The starting design was an 86-residue helical minibinder that rested mainly by its third helix against a monooxygenase from Mycobacteriaceae. Every structure and binding change described here came from a computational model judging predicted interfaces, and none was measured.

Target sequence: MSEPIVFINVFELAADKVDAFLAGWRKRAEFMAAQPGFVSFRIHRAVVPGARFQLVNVATWESIEALTTATGDDRFQAMIRDAAAEFDAIAYPAVYEVALEV

Starting binder sequence: SEEDEEYLLAAIEKVLKMDVEDAREYLQRLIKESKDRRRALIALSLYLFILFFAGRSPEQVRRSAGRYFEAIREYLRRQRRRRGGQ

Here is the predicted structure of the unmutated complex.
Amino acid sequence: MSEPIVFINVFELAADKVDAFLAGWRKRAEFMAAQPGFVSFRIHRAVVPGARFQLVNVATWESIEALTTATGDDRFQAMIRDAAAEFDAIAYPAVYEVALEV
Amino acid sequence: SEEDEEYLLAAIEKVLKMDVEDAREYLQRLIKESKDRRRALIALSLYLFILFFAGRSPEQVRRSAGRYFEAIREYLRRQRRRRGGQ
Repeated sequence: MSEPIVFINVFELAADKVDAFLAGWRKRAEFMAAQPGFVSFRIHRAVVPGARFQLVNVATWESIEALTTATGDDRFQAMIRDAAAEFDAIAYPAVYEVALEV
Repeated sequence: SEEDEEYLLAAIEKVLKMDVEDAREYLQRLIKESKDRRRALIALSLYLFILFFAGRSPEQVRRSAGRYFEAIREYLRRQRRRRGGQ
């Protein structure tokens, strides 16, 4: 069944690594934006350097199938392996449903 | 539901016995074969965690994914004790 999903990835990394991480993120984001079923993403950076989680990405995809196909692409997987090795960032990805809306 | 919790627990126990590449493939297949959206979302959640941690060295991925899945397993077992320990 085709129903939109929200994918949120929260990143723990040193504040002084954020600019470099974002520079590499642009390439990965451009790849994902070209994939079938991509809807949107917005990566948010912490306002203060003391925050434990320096980056939060919120992405919307048209379906489970679209997200699974895009993230299963060997090119994307190679990109995230390279980034993880370089920045020592810890990712906390999850899929979310609306629990409350006003 | 308890059925969804049993599904999640069984998937975790299988994944903990696999290397990272096999676990990723197993979870992709599990997503594709799921009979309903809830189970597909559960499998997808485990898959995404392995995928984004899999960008680290094999040793780091095995350690991090193992800790995450073990934490979920421990949480589920505590919930069962609460219900069963009436």

Along that helix, the binder's Ala40, Leu41 and Leu44 gathered around target Ile64, while Leu48 and Phe52 covered target Phe7 and Pro93, with Leu51 lying against a neighboring target helix. Charged residues flanked this hydrophobic strip: the binder's Arg37, Arg38 and Arg56 formed salt bridges with target Glu3, Glu97 and Asp88, respectively. Each variant made its swaps in the working design, meaning the best binder up to that point, and was compared with it.

## Variant 1: positions 51 and 56

Swapping Leu51 to Arg and Arg56 to Leu left the ranking about the same, and neither was kept. Arg51 traded leucine's contacts with target Thr71 and Ile80 for a hydrogen bond to the backbone of target Gly72. Leu56 gave up the salt bridge to target Asp88 and a backbone bond to target Ala89. Gains and losses may have cancelled, but the paired swaps could not be judged separately.

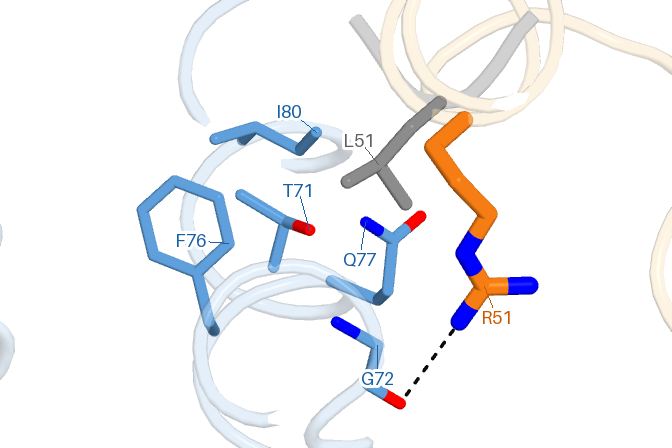
Leu51 to Arg near target Thr71, Gly72, Gln77 and Ile80, with the old side chain gray, the new one orange and target residues blue. In every panel, a dashed line is a polar contact in that particular model; the description keeps to bonds found in a majority of the models.

## Variant 2: position 68

Tyr68 to Arg was predicted to stabilize the complex and entered the working design. The tyrosine, on the fourth helix, had made no lasting contact with the target, whereas arginine hydrogen-bonded to the backbone of target Ala91. Its long, flexible side chain probably suited the reach to a strand's carbonyl oxygen. The binder's Arg24 also gained a salt bridge with target Asp74.

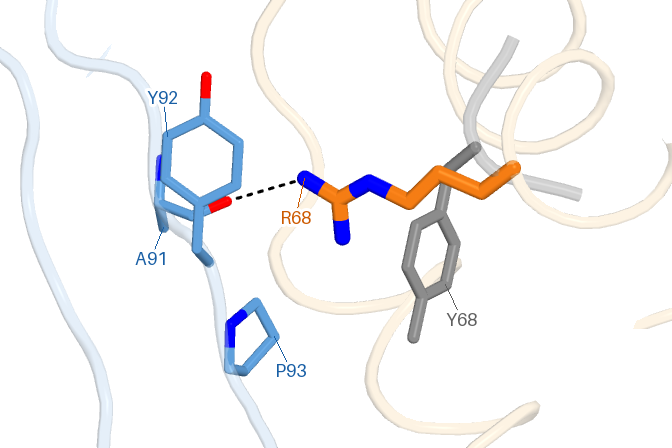
Tyr68 to Arg beside target Ala91, Tyr92 and Pro93.

## Variant 3: positions 24 and 64

Arg24 to Ile together with Ser64 to Met ranked worse. On the second helix, isoleucine lost arginine's salt bridge to target Asp74 and its bond to the backbone of target Gly72. Met64, on the fourth helix, found a new contact with target Ile90. The polar losses may have outweighed that gain, though neither swap was tested alone.

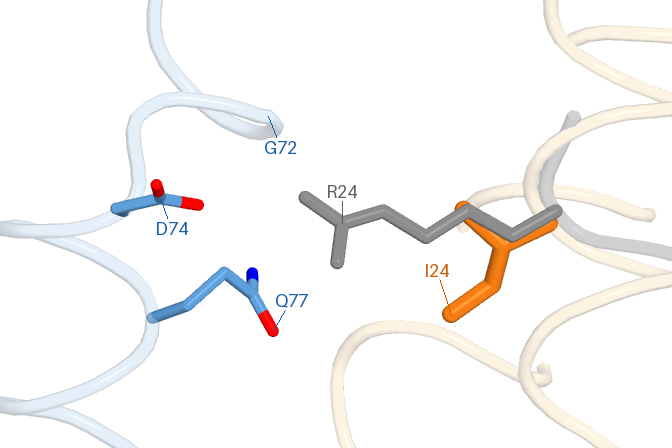
Arg24 to Ile near target Gly72, Asp74 and Gln77.

## Variant 4: position 45

Ser45 to Asn made no clear difference to predicted binding and was set aside. Serine had only grazed target Val95, while asparagine hydrogen-bonded to that residue's backbone and leaned against target Ala94. Elsewhere, the binder's Arg24 lost its bond to target Gly72. An added hydrogen bond need not bring a net gain, partly because it replaces bonds to water.

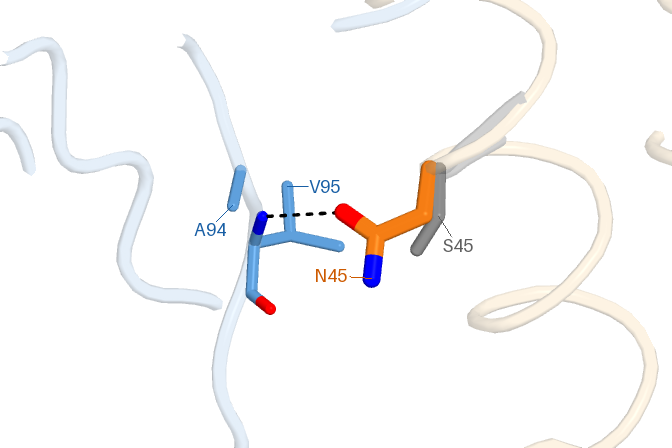
Ser45 to Asn beside target Ala94 and Val95.

## Variant 5: position 40

With Ala40 to Leu, the design ranked far worse. Alanine's methyl group had nestled against target Met1 and Ile64, and with leucine there the model could not place the binder reliably. No new contacts could therefore be read, but a likely explanation is that the helix sat too close to the target here to admit a larger side chain.

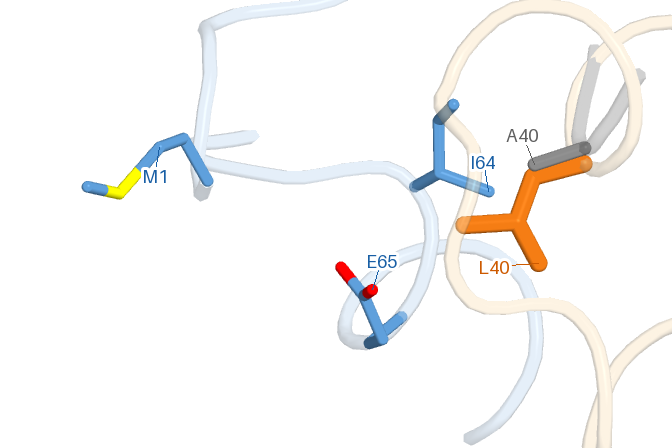
Ala40 to Leu near target Met1, Ile64 and Glu65.

## Variant 6: position 68

Changing Arg68 to Glu was predicted to destabilize the complex, so arginine stayed. The hydrogen bond to the backbone of target Ala91 disappeared, and nothing replaced it. Glutamate is shorter and its carboxylate cannot donate a hydrogen bond to a carbonyl, which plausibly accounts for the loss.

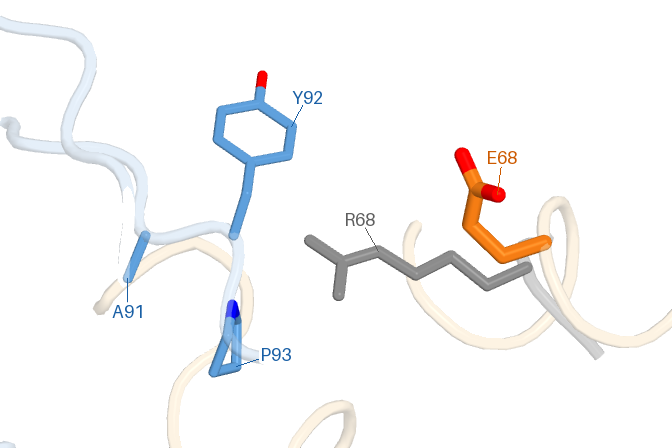
Arg68 to Glu beside target Ala91, Tyr92 and Pro93.

## Variant 7: position 31

Ile31 to Asn ranked far below the working design. Isoleucine, on the second helix, had rested against target Thr68, and asparagine hydrogen-bonded to it instead. The binder's Arg24 also lost its links to target Gly72 and Asp74. The size of the drop suggests that this site needed hydrophobic bulk, perhaps to support the binder's own helices as well as the interface.

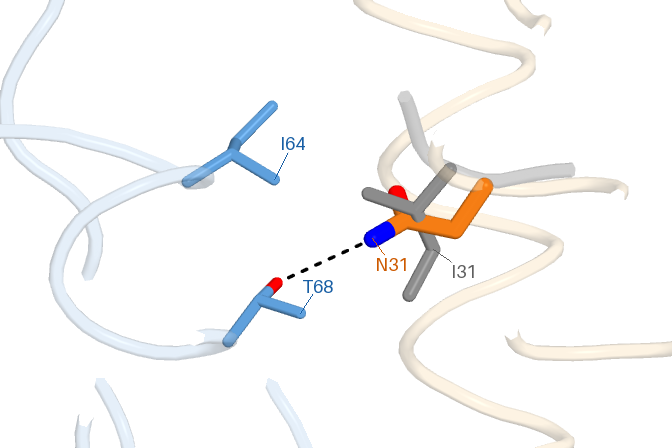
Ile31 to Asn near target Ile64 and Thr68.

## Variant 8: position 48

The swap of Leu48 to Glu was predicted to destabilize the complex. Leucine had sat among target Phe7, Thr71 and Pro93, in the middle of the interface. Glutamate still reached Phe7 and hydrogen-bonded to Thr71, but lost Pro93. That bond probably could not repay the cost of moving a charge out of water into largely nonpolar surroundings.

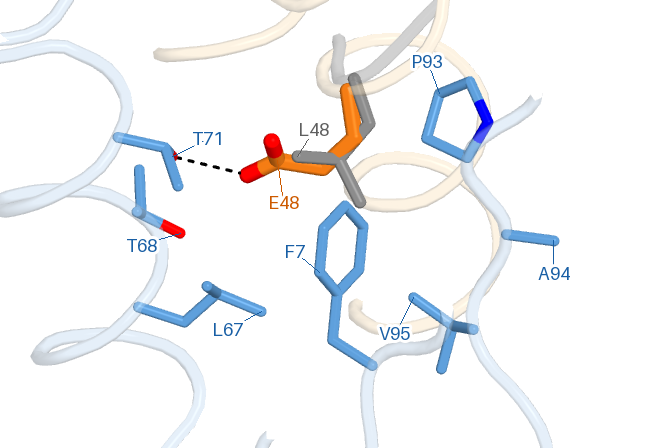
Leu48 to Glu among target Phe7, Leu67, Thr71, Pro93 and Val95.

## Variant 9: position 47

Tyr47 to Thr ranked worse and was discarded. The tyrosine had lain against target Thr68, while the much shorter threonine made no consistent contact with the target. Lost reach is the simplest reading, although threonine's branched side chain is also less comfortable in a helix.

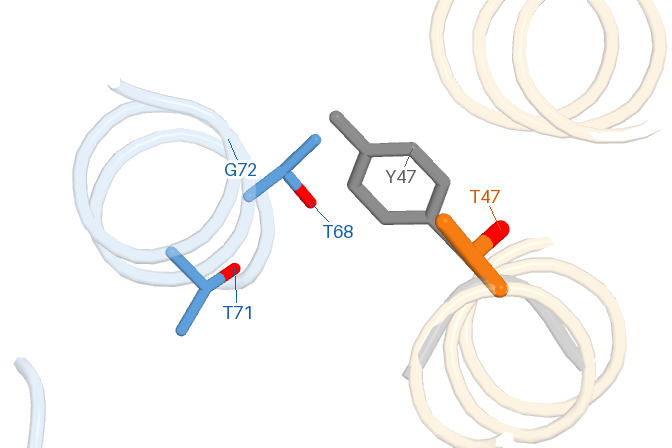
Tyr47 to Thr near target Thr68, Thr71 and Gly72.

## Variant 10: position 51

Replacing Leu51 with Asp lowered the ranking. Leucine had touched target Thr71 and Gln77; aspartate hydrogen-bonded to Gln77 but gave up that packing, and the binder's Arg24 lost its polar contacts. Since arginine had been tolerated here in variant 1, alongside another swap, the trouble may have been a short, negative side chain rather than charge of any kind.

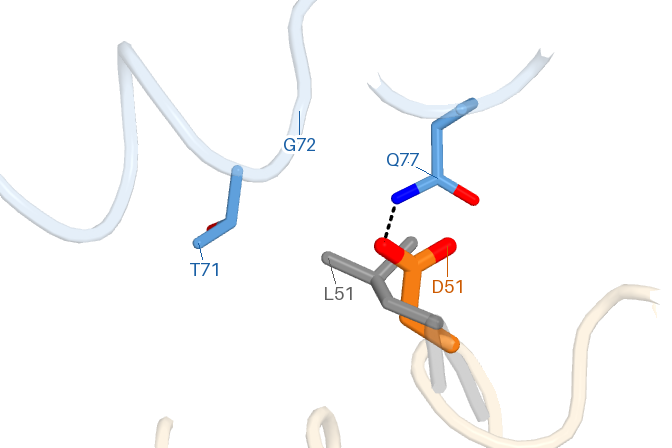
Leu51 to Asp near target Thr71, Gly72 and Gln77.

## Variant 11: positions 49 and 52

Phe49 to Gln with Phe52 to Ser was predicted to stabilize the complex, and both were carried forward. Phe49 had merely brushed target Pro93, whereas glutamine hydrogen-bonded to its backbone. Ser52 touched target Ala91 and Pro93, giving up the ring's contacts with target Phe7, Thr71, Phe76 and Ile80.

Meanwhile, the binder's Ala54 came against target Ile80, and Arg24 let go of target Gly72 and Asp74. Removing bulk may have let the helix settle differently, but the credit could not be divided between the swaps.

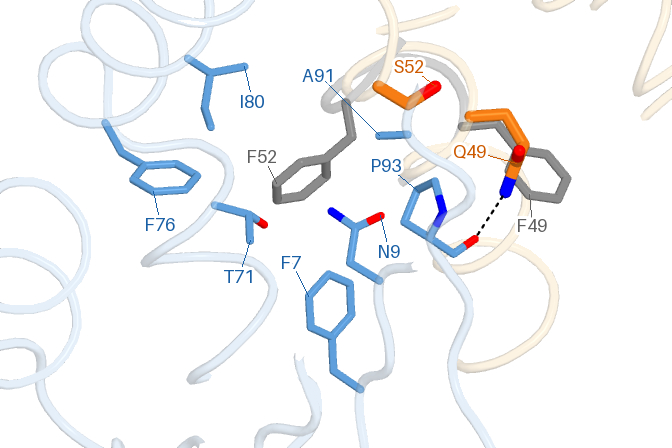
Phe52 to Ser and Phe49 to Gln near target Phe7, Phe76, Ile80, Ala91 and Pro93.

## Variant 12: position 37

Arg37 to Asn ranked level with the working design and was not adopted. At the start of the third helix, arginine had made a salt bridge with target Glu3 and bonds to the backbone of target Glu3 and Pro4. Asparagine only skimmed this area. Those bonds to the target's terminal loop may have been worth little, or new contacts from the binder's Leu44 and Ser45 may have compensated.

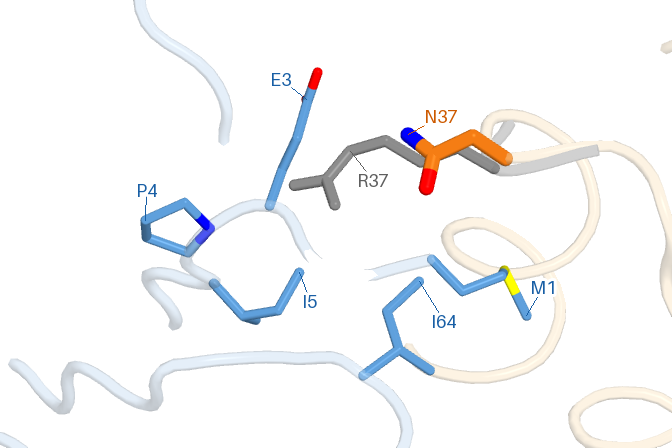
Arg37 to Asn near target Met1, Glu3, Pro4 and Ile64.

## Variant 13: position 54

Ala54 to Leu ranked far better and joined the working design. In the loop after the third helix, alanine had touched target Ile80, while leucine extended to target Gln77 and Arg81. The carbon-rich stems of these polar residues probably offered it a good packing surface. The binder's Glu21 also gained a salt bridge with target Arg81, although Arg24 now lay near that same positive charge.

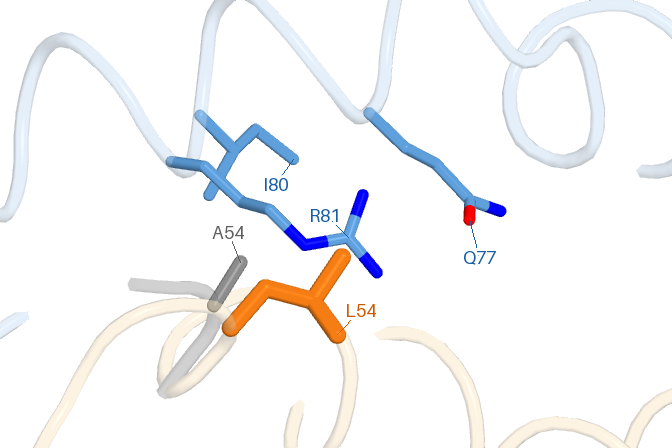
Ala54 to Leu beside target Gln77, Ile80 and Arg81.

## Variant 14: position 36

Asp36 to Thr left predicted binding essentially unchanged and was not kept. The aspartate, in the loop before the third helix, had been in only glancing contact with target Met1, and threonine did not engage the target. The position seemed too peripheral to matter much.

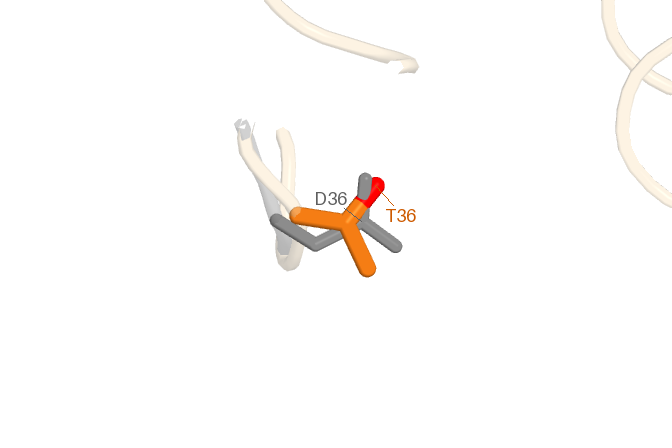
Asp36 to Thr, with no target residue close enough to be drawn.

## Variant 15: position 36

Asp36 to Ser also ranked about the same, so aspartate remained. Serine lost the faint touch with target Met1 and altered no other contact. Together with the threonine result, this suggested that the interface did not need a negative charge here.

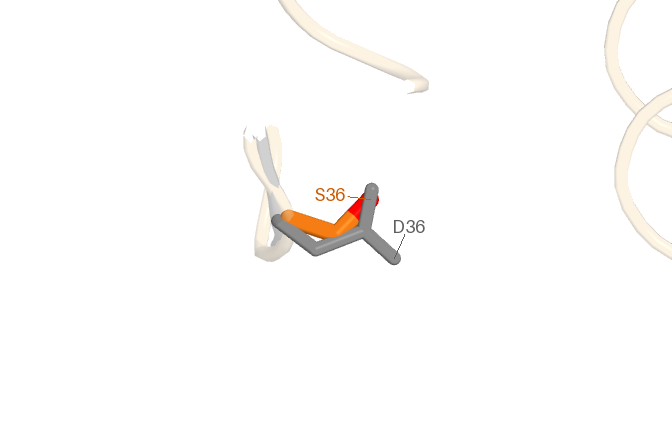
Asp36 to Ser, with no target residue near enough to show.

## Variant 16: position 56

The ranking held steady when Arg56 was swapped to Lys, and arginine was retained. From its loop, arginine had touched target Ala84 and bonded to the backbone of target Phe87 and Ala89. Lysine kept only the Ala89 bond. As in variant 1, the full set of arginine contacts appeared dispensable.

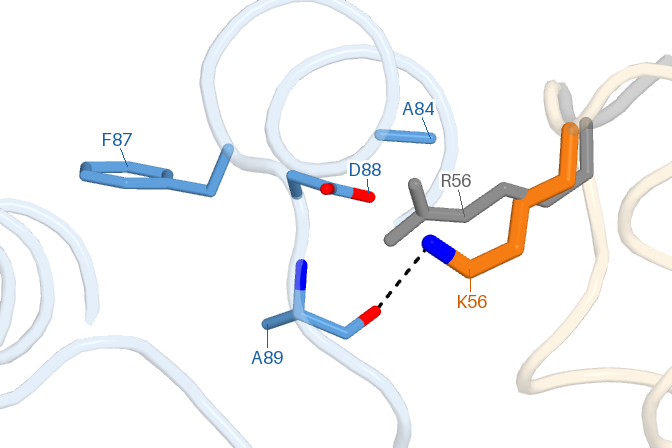
Arg56 to Lys near target Ala84, Phe87, Asp88 and Ala89.

## Variant 17: position 68

Arg68 to Gln was predicted to destabilize the complex greatly. Arginine had bonded to the backbone of target Ala91 and lain against target Tyr92, and glutamine did neither. The binder shifted, losing the salt bridge from its Glu21 to target Arg81 and the bond from its Ser45 to target Val95. Glutamine can donate hydrogen bonds, so arginine's length or positive charge was probably what held this side in place.

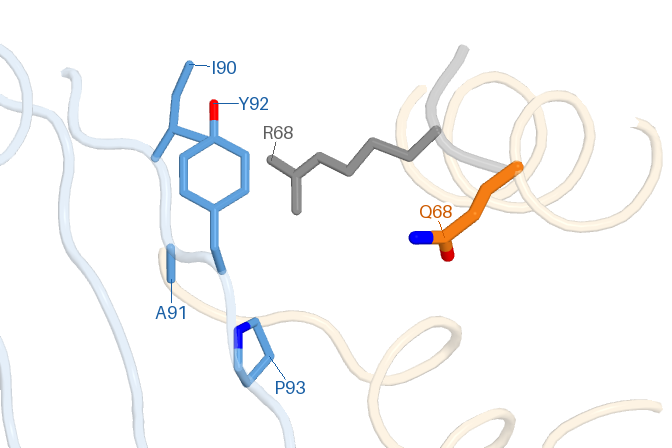
Arg68 to Gln beside target Ile90, Ala91, Tyr92 and Pro93.

## Variant 18: positions 45 and 51

Combining Ser45 to Asn with Leu51 to Val had no clear effect on the ranking, and neither was kept. Serine by now bonded to the backbone of target Val95; asparagine preserved that bond and added contact with target Ala94. Valine only grazed target Thr71 and Gln77, where leucine had fitted more closely. Either both swaps mattered little or their effects offset each other.

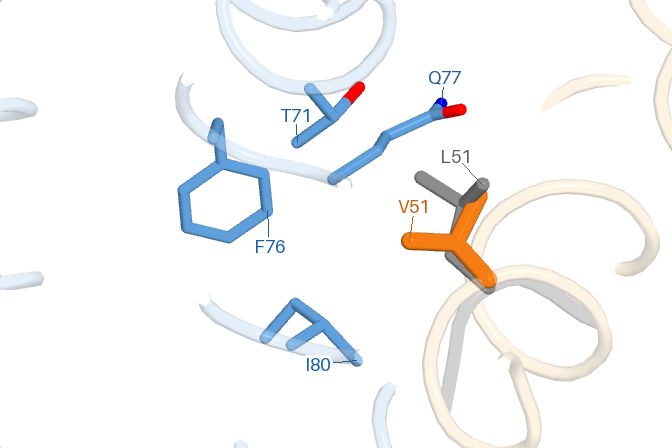
Leu51 to Val near target Thr71, Phe76, Gln77 and Ile80.

## Variant 19: positions 8 and 45

Leu8 to Ala paired with Ser45 to Asn ranked worse. Asn45 again contacted target Ala94 and Val95, while the binder's Gln49 lost touch with target Pro93. Position 8, on the first helix, stayed clear of the target with either side chain, so the contacts explain little. Because Asn45 had been tolerated earlier, weaker packing within the binder from Ala8 is a plausible but unproven cause.

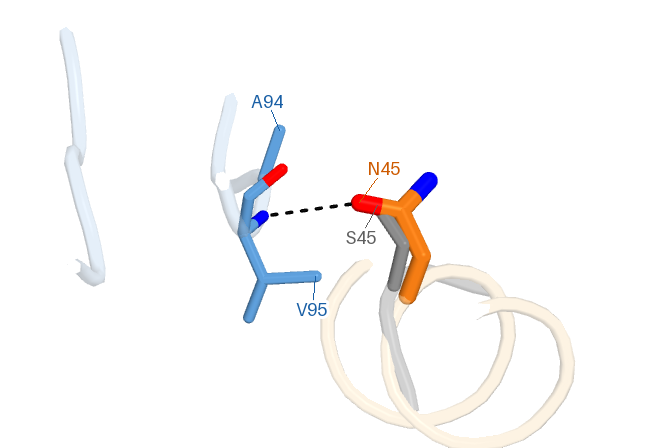
Ser45 to Asn next to target Ala94 and Val95.

## The resulting design

The best design was variant 13, which carried Phe49 to Gln, Phe52 to Ser, Ala54 to Leu and Tyr68 to Arg. It ranked far better than the start, and its interface was predicted with confidence.

Final binder sequence: SEEDEEYLLAAIEKVLKMDVEDAREYLQRLIKESKDRRRALIALSLYLQILSFLGRSPEQVRRSAGRRFEAIREYLRRQRRRRGGQ

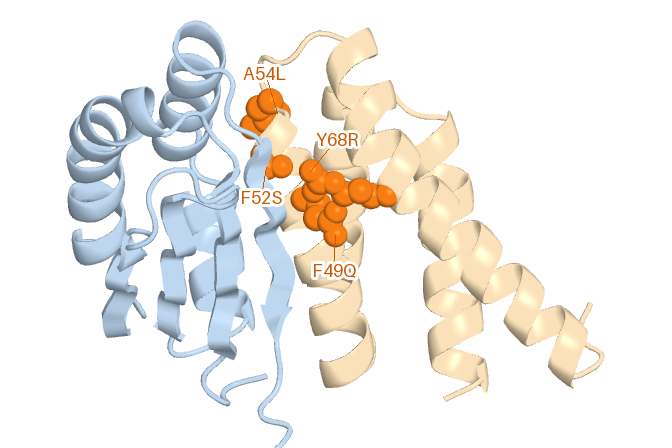
The whole final complex, with the target pale blue, the binder pale orange and the side chains that differ from the start as orange spheres.

## What this target wants from a binder

The predictions favor a helix with a hydrophobic core of contacts: a small alanine at binder position 40 beside target Met1 and Ile64, and leucine at 48 against target Phe7, Thr71 and Pro93. Leu41 and Leu44 contributed to this strip but were never varied. Isoleucine at 31 and a long tyrosine at 47 were preferred to their smaller polar replacements.

Around that core, the predictions favor leucine at binder position 54, against target Gln77 and Arg81, and arginine at 68, reaching the backbone of target Ala91. Gln49 and Ser52, taken as a pair, did better near target Pro93 than the original phenylalanines. Binder positions 36, 37, 45 and 56 tolerated the alternatives tried.

The predictions argue against added bulk at 40, acidic residues at 48, 51 or 68, and a shorter side chain at 68. They also caution against trading hydrophobic packing for a hydrogen bond, which ranked worse at 31, 48 and, with aspartate, 51.